Antibody Mutations at the Surface of an AsnC/Lrp Ligand-Binding Domain

The target was an AsnC/Lrp ligand-binding domain-containing transcription regulator from Nitrosopumilales.

Target sequence: MLAYILLNCMPSQEKNIIDDLNKIPEVIEVNGIMGKYDIIVKITGDLPDEIDLAVRKIRSINGVTSSYTMTAIYGQGGSIDKK

Starting antibody Fv, with heavy and light chains each numbered sequentially: VH: EVQLQESGPSLVKPSQTLSLTCSVTGDSFINDYWSWIRKFPGNKLEYMGYISLFGSAYYHPSLKSRISITRDTSKNQYYLQLNSVTTEDTATYYCASENDLVWGAGTTVTVSS VL: DIVLTQSPATLSVTPGDSVSLSCRASQSVGHGLHWYQQKSHESPRLLIKYANQRESGIPSRFSGSGSGTDFTLSINSVETEDFGMYFCQQDLVPPPTFGGGTKLEIK

Predicted complex (target, then binder):
């Protein structure tokens, strides 16, 4: 199962938050981004409960001010459909 | 800005099923965790459960045998069913967004003969 | 389940006083603790999220502090509109749980 999370952060906290994100086993990609959000996170899990717990951990990281979570859609020819 | 509104009966007889609807507007319904919370007389709050991003429901252990939470993504609604109610289930029922920490207005349900 | 213990149960003050409300968790909840105000016949209103982040539209006289197991909501110069119930909630460790509340009332 795959989900993507967009995060906003308190000023100057991006590096610290990315460091904390990289410690979470379900987190497989983390990038700073430009625009409405500061960080994009890709998370994976075998069970919905694993994703739910990871989302709660991510939301509670010190300096995270908002989040927006999206599940991946299968069957549109994206990378999730390959392999 | 998400908005939530509970709807359903205000009176339910003992042993019947309590059924409530939460209508969600102003946000993408599938991008959050949607919960049910109730407040008893005496102001005690109980977290009842939620429905996840993937449509799986999670229930407080004390309610697991008689609770059901479901959703209809085409209507932006999610539902509470509580089976075999007693007078101890009399409470104000709230739906809530877990991401935004926003609550509905609440609906008071009395369980009485 | 994580038990949140709020103290005091009731706090009687005069408008203009500054107050602190306590919430203590039975185990660490990190920063996953939120503060709500609830007035009679109203839904809960989010004041502070994630221990210390004041929600948009909340007056600056409200502030939150703490992490782990000990959390404080501070109200500087209480106003008459602030009287009501205050609850803490944790949502880091499932299931989410609530404190028993603190009633802020006029002396």
């Amino acid at each position: 199962m795959l989900a993507y999370i967009l995060l906003n952060c308190m000023p100057s906290q991006e590096k610290n938050i990315i460091d904390d994100l990289n410690k979470i086993p379900e987190v497989i990609e983390v990038n700073g981004i430009m625009g409405k959000y500061d960080i994009i996170v890709k998370i994976t899990g075998d069970l919905p409960d694993e994703i739910d717990l990871a989302v709660r951990k991510i939301r509670s990281i010190n300096g995270v001010t908002s989040s927006y979570t999206m599940t991946a859609i299968y069957g549109q020819g994206g990378s999730i459909d390959k392999k | 800005e998400v908005q939530l509104q509970e709807s359903g009966p205000s009176l339910v007889k003992p042993s019947q099923t309590l059924s409530l609807t939460c209508s969600v507007t102003g946000d993408s319904f599938i991008n959050d965790y949607w919960s049910w919370i109730r407040k008893f007389p005496g102001n005690k709050l109980e977290y009842m459960g939620y429905i996840s991003l993937f449509g799986s429901a999670y229930y407080h252990p004390s309610l697991k045998s008689r609770i059901s939470i479901t959703r209809d993504t085409s209507k932006n609604q999610y539902y509470l069913q509580l089976n075999s109610v007693t007078t101890e289930d009399t409470a104000t029922y709230y739906c809530a967004s877990e991401n935004d920490l926003v609550w509905g207005a609440g609906t008071t349900v009395t369980v009485s003969s | 389940d994580i038990v949140l213990t709020q103290s005091p149960a009731t706090l009687s003050v005069t408008p203009g006083d500054s107050v602190s409300l306590s919430c203590r968790a039975s185990q660490s909840v990190g920063h996953g603790l939120h503060w709500y105000q609830q007035k009679s016949h109203e839904s809960p209103r989010l004041l502070i999220k994630y221990a210390n982040q004041r929600e948009s539209g909340i007056p600056s006289r409200f502030s939150g502090s703490g992490s782990g197991t000990d959390f404080t909501l501070s109200i500087n110069s209480v106003e008459t509109e602030d009287f009501g119930m205050y609850f803490c909630q944790q949502d880091l460790v499932p299931p989410p749980t609530f404190g028993g509340g603190t009633k802020l009332e006029i002396k």

Every structure and binding effect here was predicted by computation, and none was measured.

1. We began with light Pro94→Tyr, which ranked worse. The proline in CDR-L3 had rested against target Leu53, whereas tyrosine lay against Arg56, and light Asp91 lost its backbone hydrogen bond to that arginine. A new salt bridge from heavy Glu98 to target Arg59 apparently did not compensate.

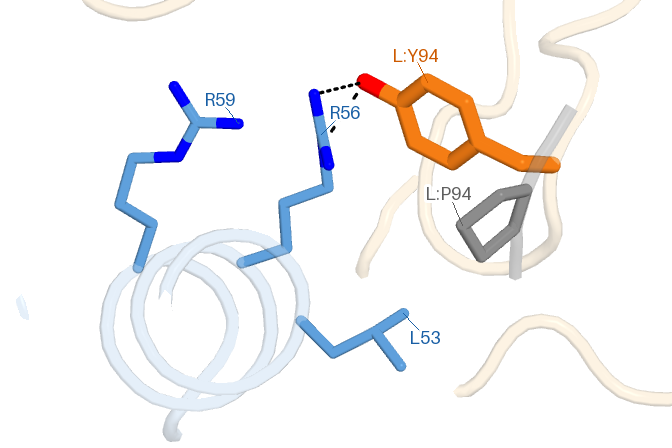
Light Pro94→Tyr, with the old side chain gray, the new one orange, and target Leu53, Arg56 and Arg59 blue. Only one of the repeated predictions is pictured each time, with dashes for its possible hydrogen bonds; a bond that most other predictions lack is treated as absent in the text.

2. Heavy Asn31→Ser, in CDR-H1, left the ranking about level. Asparagine had hydrogen-bonded to target Tyr68 and touched both it and Thr69. Serine kept only the packing on Tyr68, so the other contacts seemed dispensable.

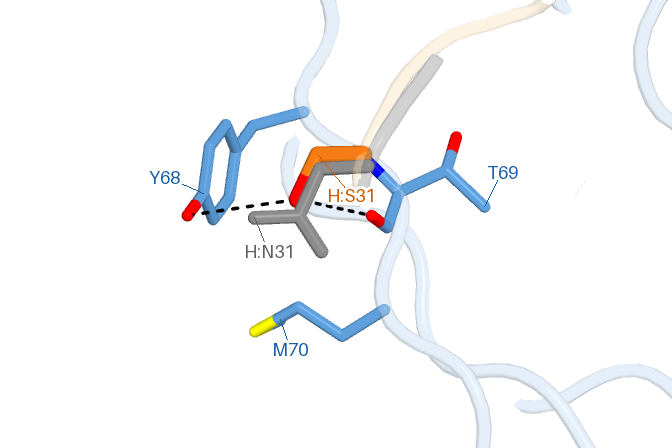
Heavy Asn31→Ser beside target Tyr68, Thr69 and Met70.

3. Together, heavy Leu53→Pro, light His31→Tyr and light Val93→Tyr gave a predicted gain. Heavy Pro53 kept target Thr69 but let go of Thr71, light Tyr31 met Asn62 as histidine had, and light Tyr93 reached Leu53, where valine had made no steady contact. Heavy Asn31 now paired backbone to backbone with target Thr69, and heavy Glu98 bridged to Arg59. No single mutation could take the credit, and all three entered the parent sequence.

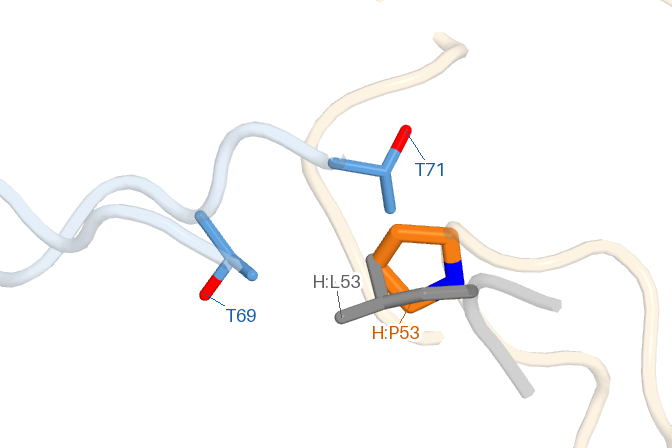
Heavy Leu53→Pro with target Thr69 and Thr71.

4. Computed binding fell sharply with heavy Tyr33→Phe, Ser56→Asp and Asn99→Met. Phenylalanine kept the packing but lacked the hydroxyl that had bonded to target Asp52. Methionine traded hydrogen bonds to target Arg59 and the Ser67 backbone for packing, while aspartate still touched Pro48. Heavy Asn31 also lost its bonds to target Thr69. Stripping out polar contacts was a plausible cause, and the set was dropped.

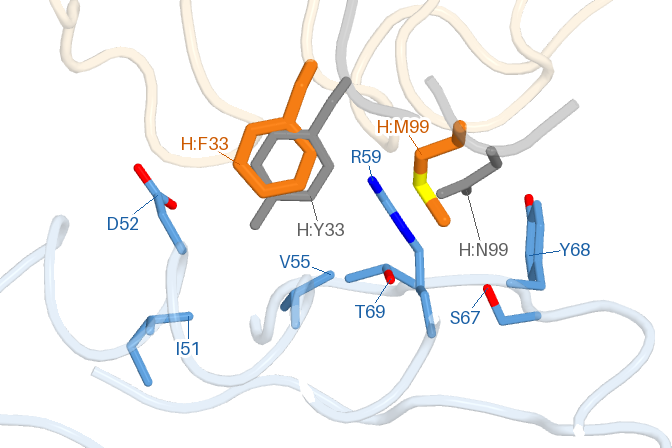
Heavy Tyr33→Phe and Asn99→Met among target Asp52, Val55, Arg59, Ser67, Tyr68 and Thr69.

5. Heavy Asn31→Ser, now on the updated parent sequence, made no appreciable difference to the ranking and was not kept. Serine gave up packing on target Tyr68 and a hydrogen bond to Thr69, but preserved the backbone pairing, which needs no particular side-chain group.

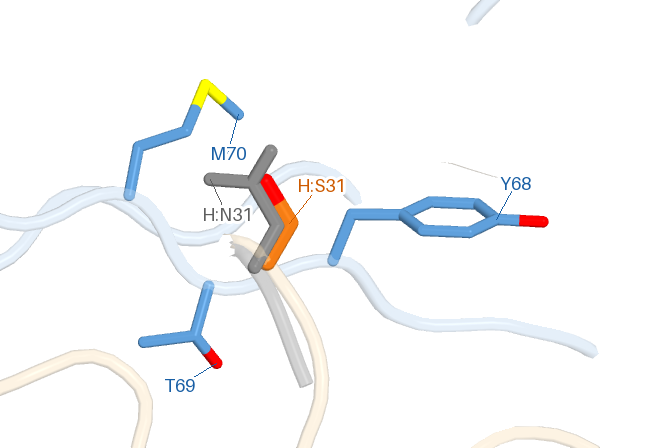
Heavy Asn31→Ser near target Tyr68, Thr69 and Met70.

6. Combining heavy Asn31→Ser with light Gly30→Ser made a better predicted binder, and both were carried forward. This time heavy Ser31 retained the asparagine's hydrogen bonds to the target Thr69 backbone. Light Ser30, in CDR-L1, only grazed target Ser60, where glycine had no steady contact. The previous round pointed to the light mutation or the combination, though so faint a touch explained little.

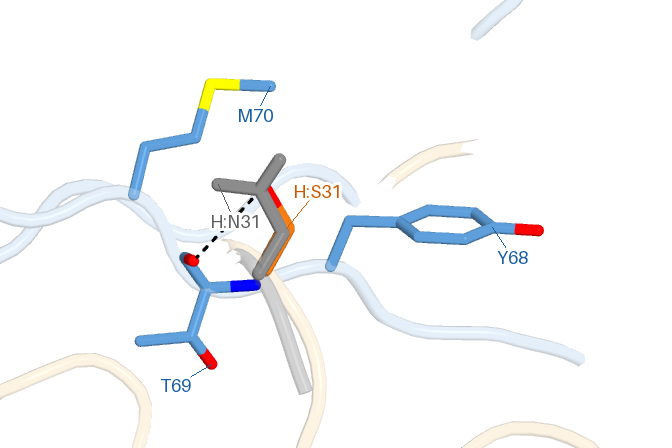
Heavy Asn31→Ser against target Tyr68, Thr69 and Met70.

7. Heavy Pro53→Asn with light Leu92→Phe ranked lower. Asparagine left target Thr69 and merely brushed Thr71, while phenylalanine kept Lys57 but exchanged Arg56 for Ser60. Heavy Ser31 lost its backbone pairing, hinting that the rigid CDR-H2 proline had helped seat the heavy chain on the target strand.

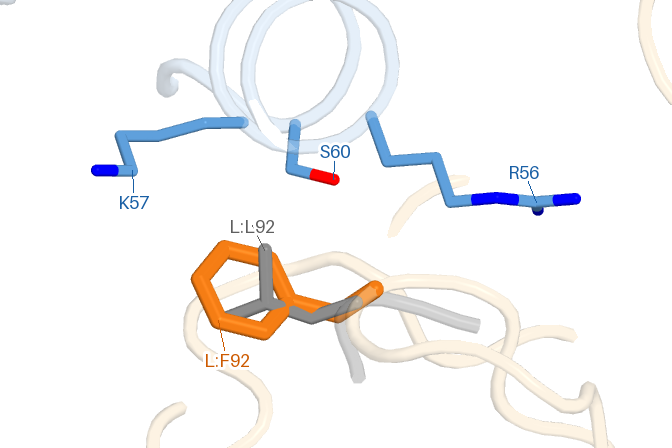
Light Leu92→Phe with target Arg56, Lys57 and Ser60.

8. Heavy Tyr33→Asp, heavy Tyr50→Arg and light Pro96→Lys produced a large predicted loss. The complex could not be modelled reliably, so the new contacts were unknown. Both tyrosines had hydrogen-bonded to target Asp52, and the proline had lain near Arg56. Placing acid near acid and base near base may have contributed.

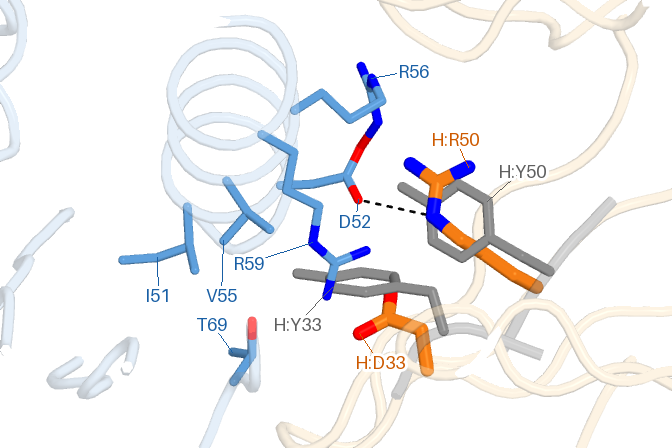
Heavy Tyr33→Asp and Tyr50→Arg, with target Asp52, Val55 and Arg56.

9. With light Pro96→Asp alone, computed binding went up. Where proline had scarcely reached target Arg56, aspartate formed a salt bridge. Heavy framework Tyr47 gained a hydrogen bond to the same arginine, and light Pro94 packed against it. The carboxylate appeared to complete a pocket for this positive charge, and it joined the parent sequence.

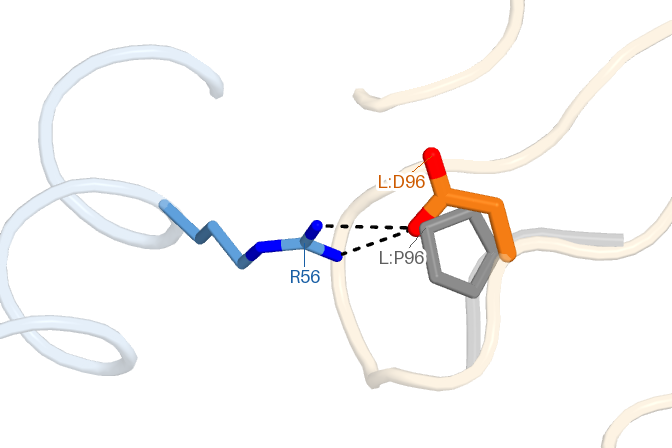
Light Pro96→Asp facing target Arg56.

10. Heavy Tyr50→Arg by itself was a poorer predicted binder. Arginine replaced the hydrogen bond to target Asp52 with a salt bridge and kept the packing, so the contacts did not explain the loss. Perhaps a neutral ring better suited a site so close to target Arg56.

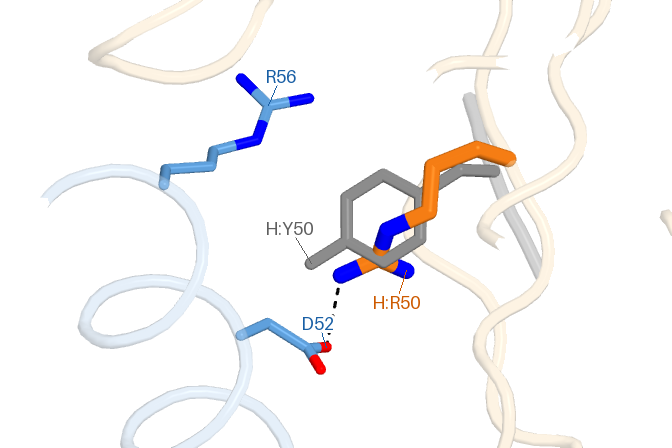
Heavy Tyr50→Arg with target Asp52 and Arg56.

11. Light Leu92→Ile and Pro94→Ile ranked worse as a pair. Leucine had packed against target Arg56 and Lys57, but its isomer made only glancing contacts. Light Ile94 added target Leu53 to the proline's contact with Arg56, while light Tyr93 lost Leu53. Side chains that branch near the backbone may have fitted this loop poorly.

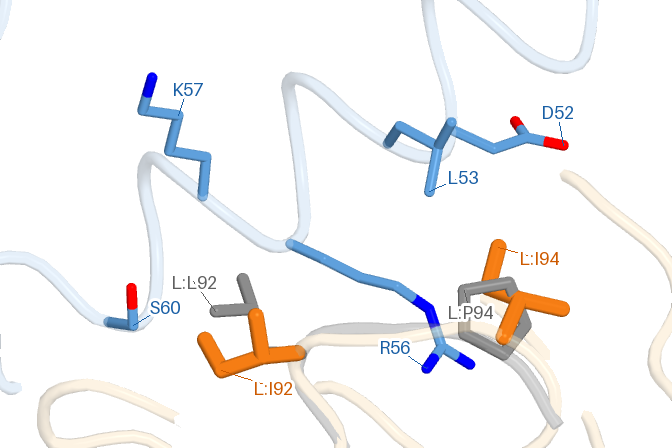
Light Leu92→Ile and Pro94→Ile beside target Leu53, Arg56, Lys57 and Ser60.

12. Heavy Ser31→Tyr, light Tyr50→Phe and light Leu92→Phe ranked about even with the parent sequence, which stayed. Heavy Tyr31 kept the backbone pairing and spread over target Tyr68, Thr69 and Met70. Light Phe50 covered target Arg59 and Ser60 without needing a hydroxyl, and light Phe92 again traded Arg56 for Ser60. Light Asp91 gained a salt bridge to target Arg59, but heavy Tyr47 released Arg56, so the changes may have cancelled.

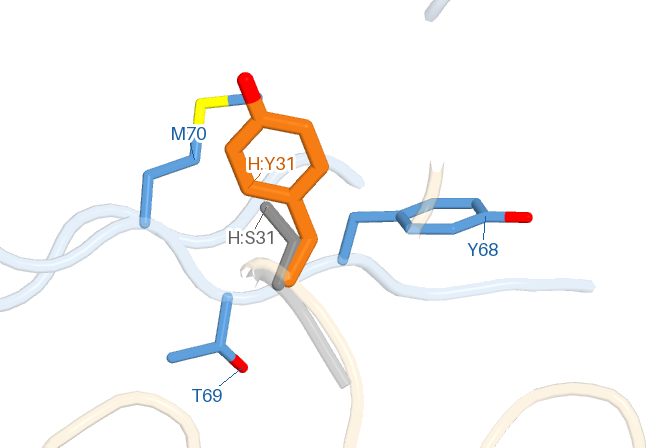
Heavy Ser31→Tyr alongside target Tyr68, Thr69 and Met70.

13. Light Asp91→Arg with Tyr93→Ala brought a predicted loss. Light Arg91 kept the backbone bond to target Arg56 but set a positive charge beside it, and alanine gave up the tyrosine's packing on Leu53. Heavy Glu98 also lost its bridge to target Arg59. Repulsion, lost packing or both could have been responsible.

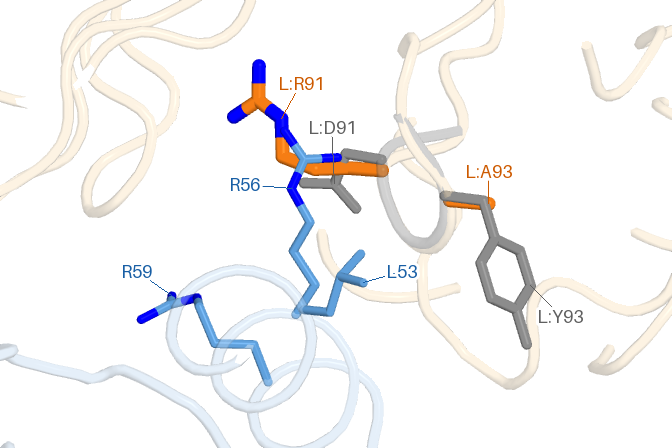
Light Asp91→Arg and Tyr93→Ala with target Leu53, Arg56 and Arg59.

14. Computed binding went down with heavy Ser52→Asn and light Leu92→Gly. Asparagine hydrogen-bonded to target Asp52, which serine had only skimmed. Glycine, however, surrendered the leucine's packing on target Arg56 and Lys57, and heavy Tyr47 lost its bond to Arg56. Those losses probably outweighed the new contact.

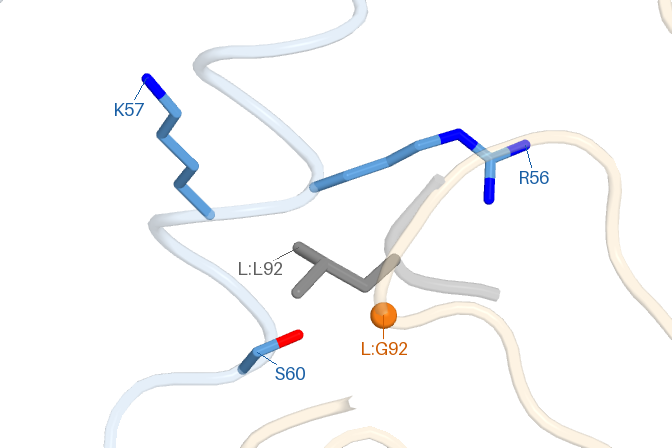
Light Leu92→Gly near target Arg56, Lys57 and Ser60.

15. Heavy Ile30→Thr hardly moved the ranking and was not adopted. Both side chains only brushed target Thr69, consistent with a position on the rim of the interface.

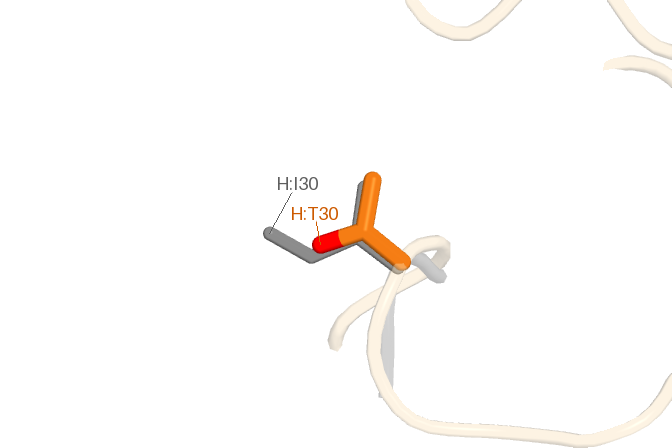
Heavy Ile30→Thr, with no target residue near enough to draw.

16. Light Tyr31→Leu with Gly32→Arg ranked far lower. Leucine met target Met10 and Gly63 in place of Asn62. Arginine, replacing a glycine that just reached target Ser60, bonded to the Thr65 backbone but pressed its charge against Arg59. The antibody shifted, breaking the backbone pairing of heavy Ser31 and the bond from heavy Tyr47 to target Arg56. Bulk and repulsion may both have displaced it.

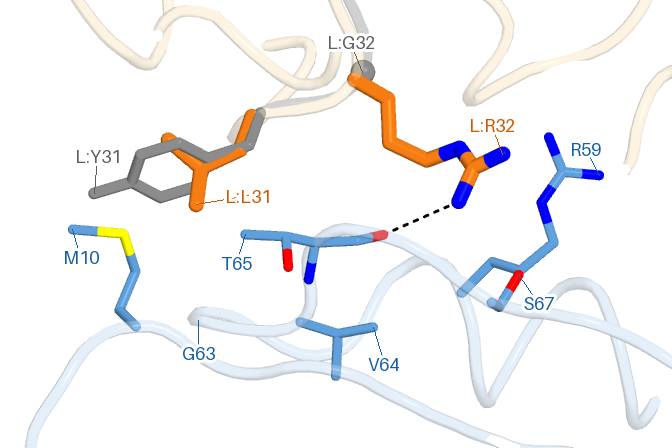
Light Tyr31→Leu and Gly32→Arg, with the old binder overlaid on the new pose, near target Met10, Arg59, Gly63 and Thr65.

17. Light Ser30→Asp plus Asp91→Tyr made a poorer predicted binder. Light Asp30, like serine, barely reached target Ser60. Light Tyr91 kept the backbone bond to target Arg56, packed on both arginines and hydrogen-bonded to Arg59. Yet heavy Glu98 lost its bridge to Arg59, as in round 13, suggesting that added packing could not replace charge pairing here.

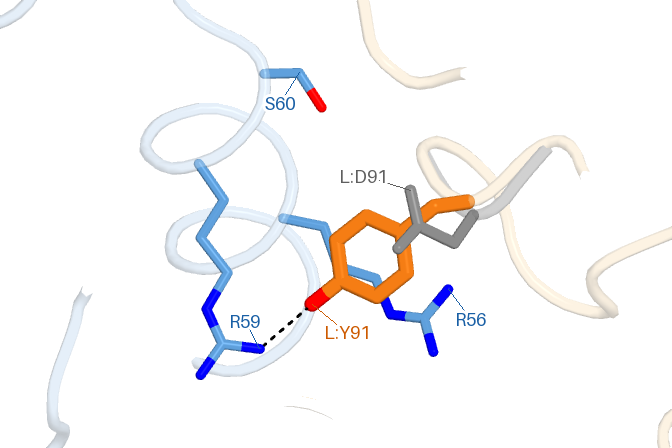
Light Asp91→Tyr with target Arg56, Arg59 and Ser60.

18. Heavy Ser31→Ala, Tyr50→Arg and Phe54→Met ranked far worse. Alanine touched target Tyr68 but lost the bonds to Thr69. Arginine again bridged to target Asp52, now with its charge close to Arg56. Methionine kept the phenylalanine's contacts with target Met1, Ile51 and Thr71 but missed Ala3. Since the arginine alone had already ranked lower, it probably accounted for part of the drop.

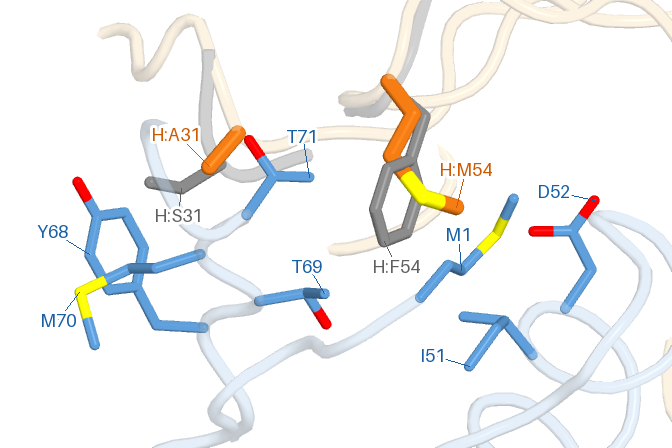
Heavy Phe54→Met and Ser31→Ala among target Met1, Ile51, Tyr68, Thr69 and Thr71.

The best design was the parent sequence established in round 9, carrying heavy Asn31→Ser and Leu53→Pro with light Gly30→Ser, His31→Tyr, Val93→Tyr and Pro96→Asp. It ranked far above the start, and its interface was predicted with confidence.

Its sequence: VH: EVQLQESGPSLVKPSQTLSLTCSVTGDSFISDYWSWIRKFPGNKLEYMGYISPFGSAYYHPSLKSRISITRDTSKNQYYLQLNSVTTEDTATYYCASENDLVWGAGTTVTVSS VL: DIVLTQSPATLSVTPGDSVSLSCRASQSVSYGLHWYQQKSHESPRLLIKYANQRESGIPSRFSGSGSGTDFTLSINSVETEDFGMYFCQQDLYPPDTFGGGTKLEIK

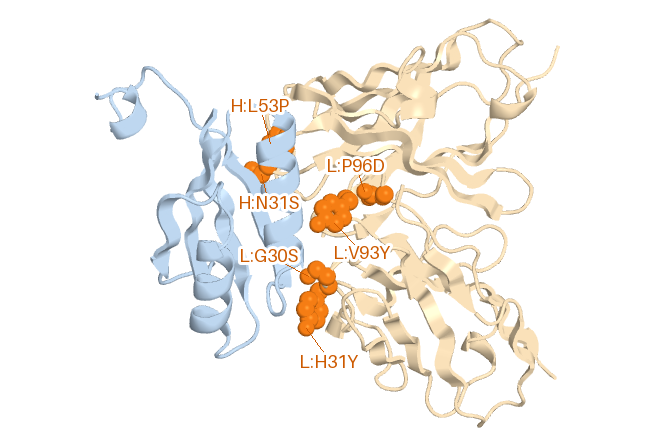
The final complex, with the target pale blue, the binder pale orange and the side chains that differ from the start as orange spheres.

For this target, the predictions favored acidic side chains around the helix bearing Arg56 and Arg59. Light Asp96 gave the clearest single improvement, alongside heavy Glu98, heavy Tyr47 and light Asp91. Target Asp52 was best served by the neutral hydroxyls and rings of heavy Tyr33 and Tyr50.

Along the target strand, the favored design paired the backbone of heavy residue 31 with Thr69, where serine, asparagine and tyrosine could all serve. It kept heavy Pro53 beside that pairing and polar heavy Asn99 at the target Ser67 backbone. Packing came from heavy Phe54 over target Met1, Ala3, Ile51 and Thr71, from light Leu92, Tyr93 and Pro94 on the helix, and from aromatic rings at light 31 and 50.

The predictions disfavored positive charge near the target arginines, a bulky replacement for light Pro94, and the loss of polar anchors or light Leu92 packing, although much of that evidence came from combined mutations. Extra contacts often failed to pay when existing ones were disturbed.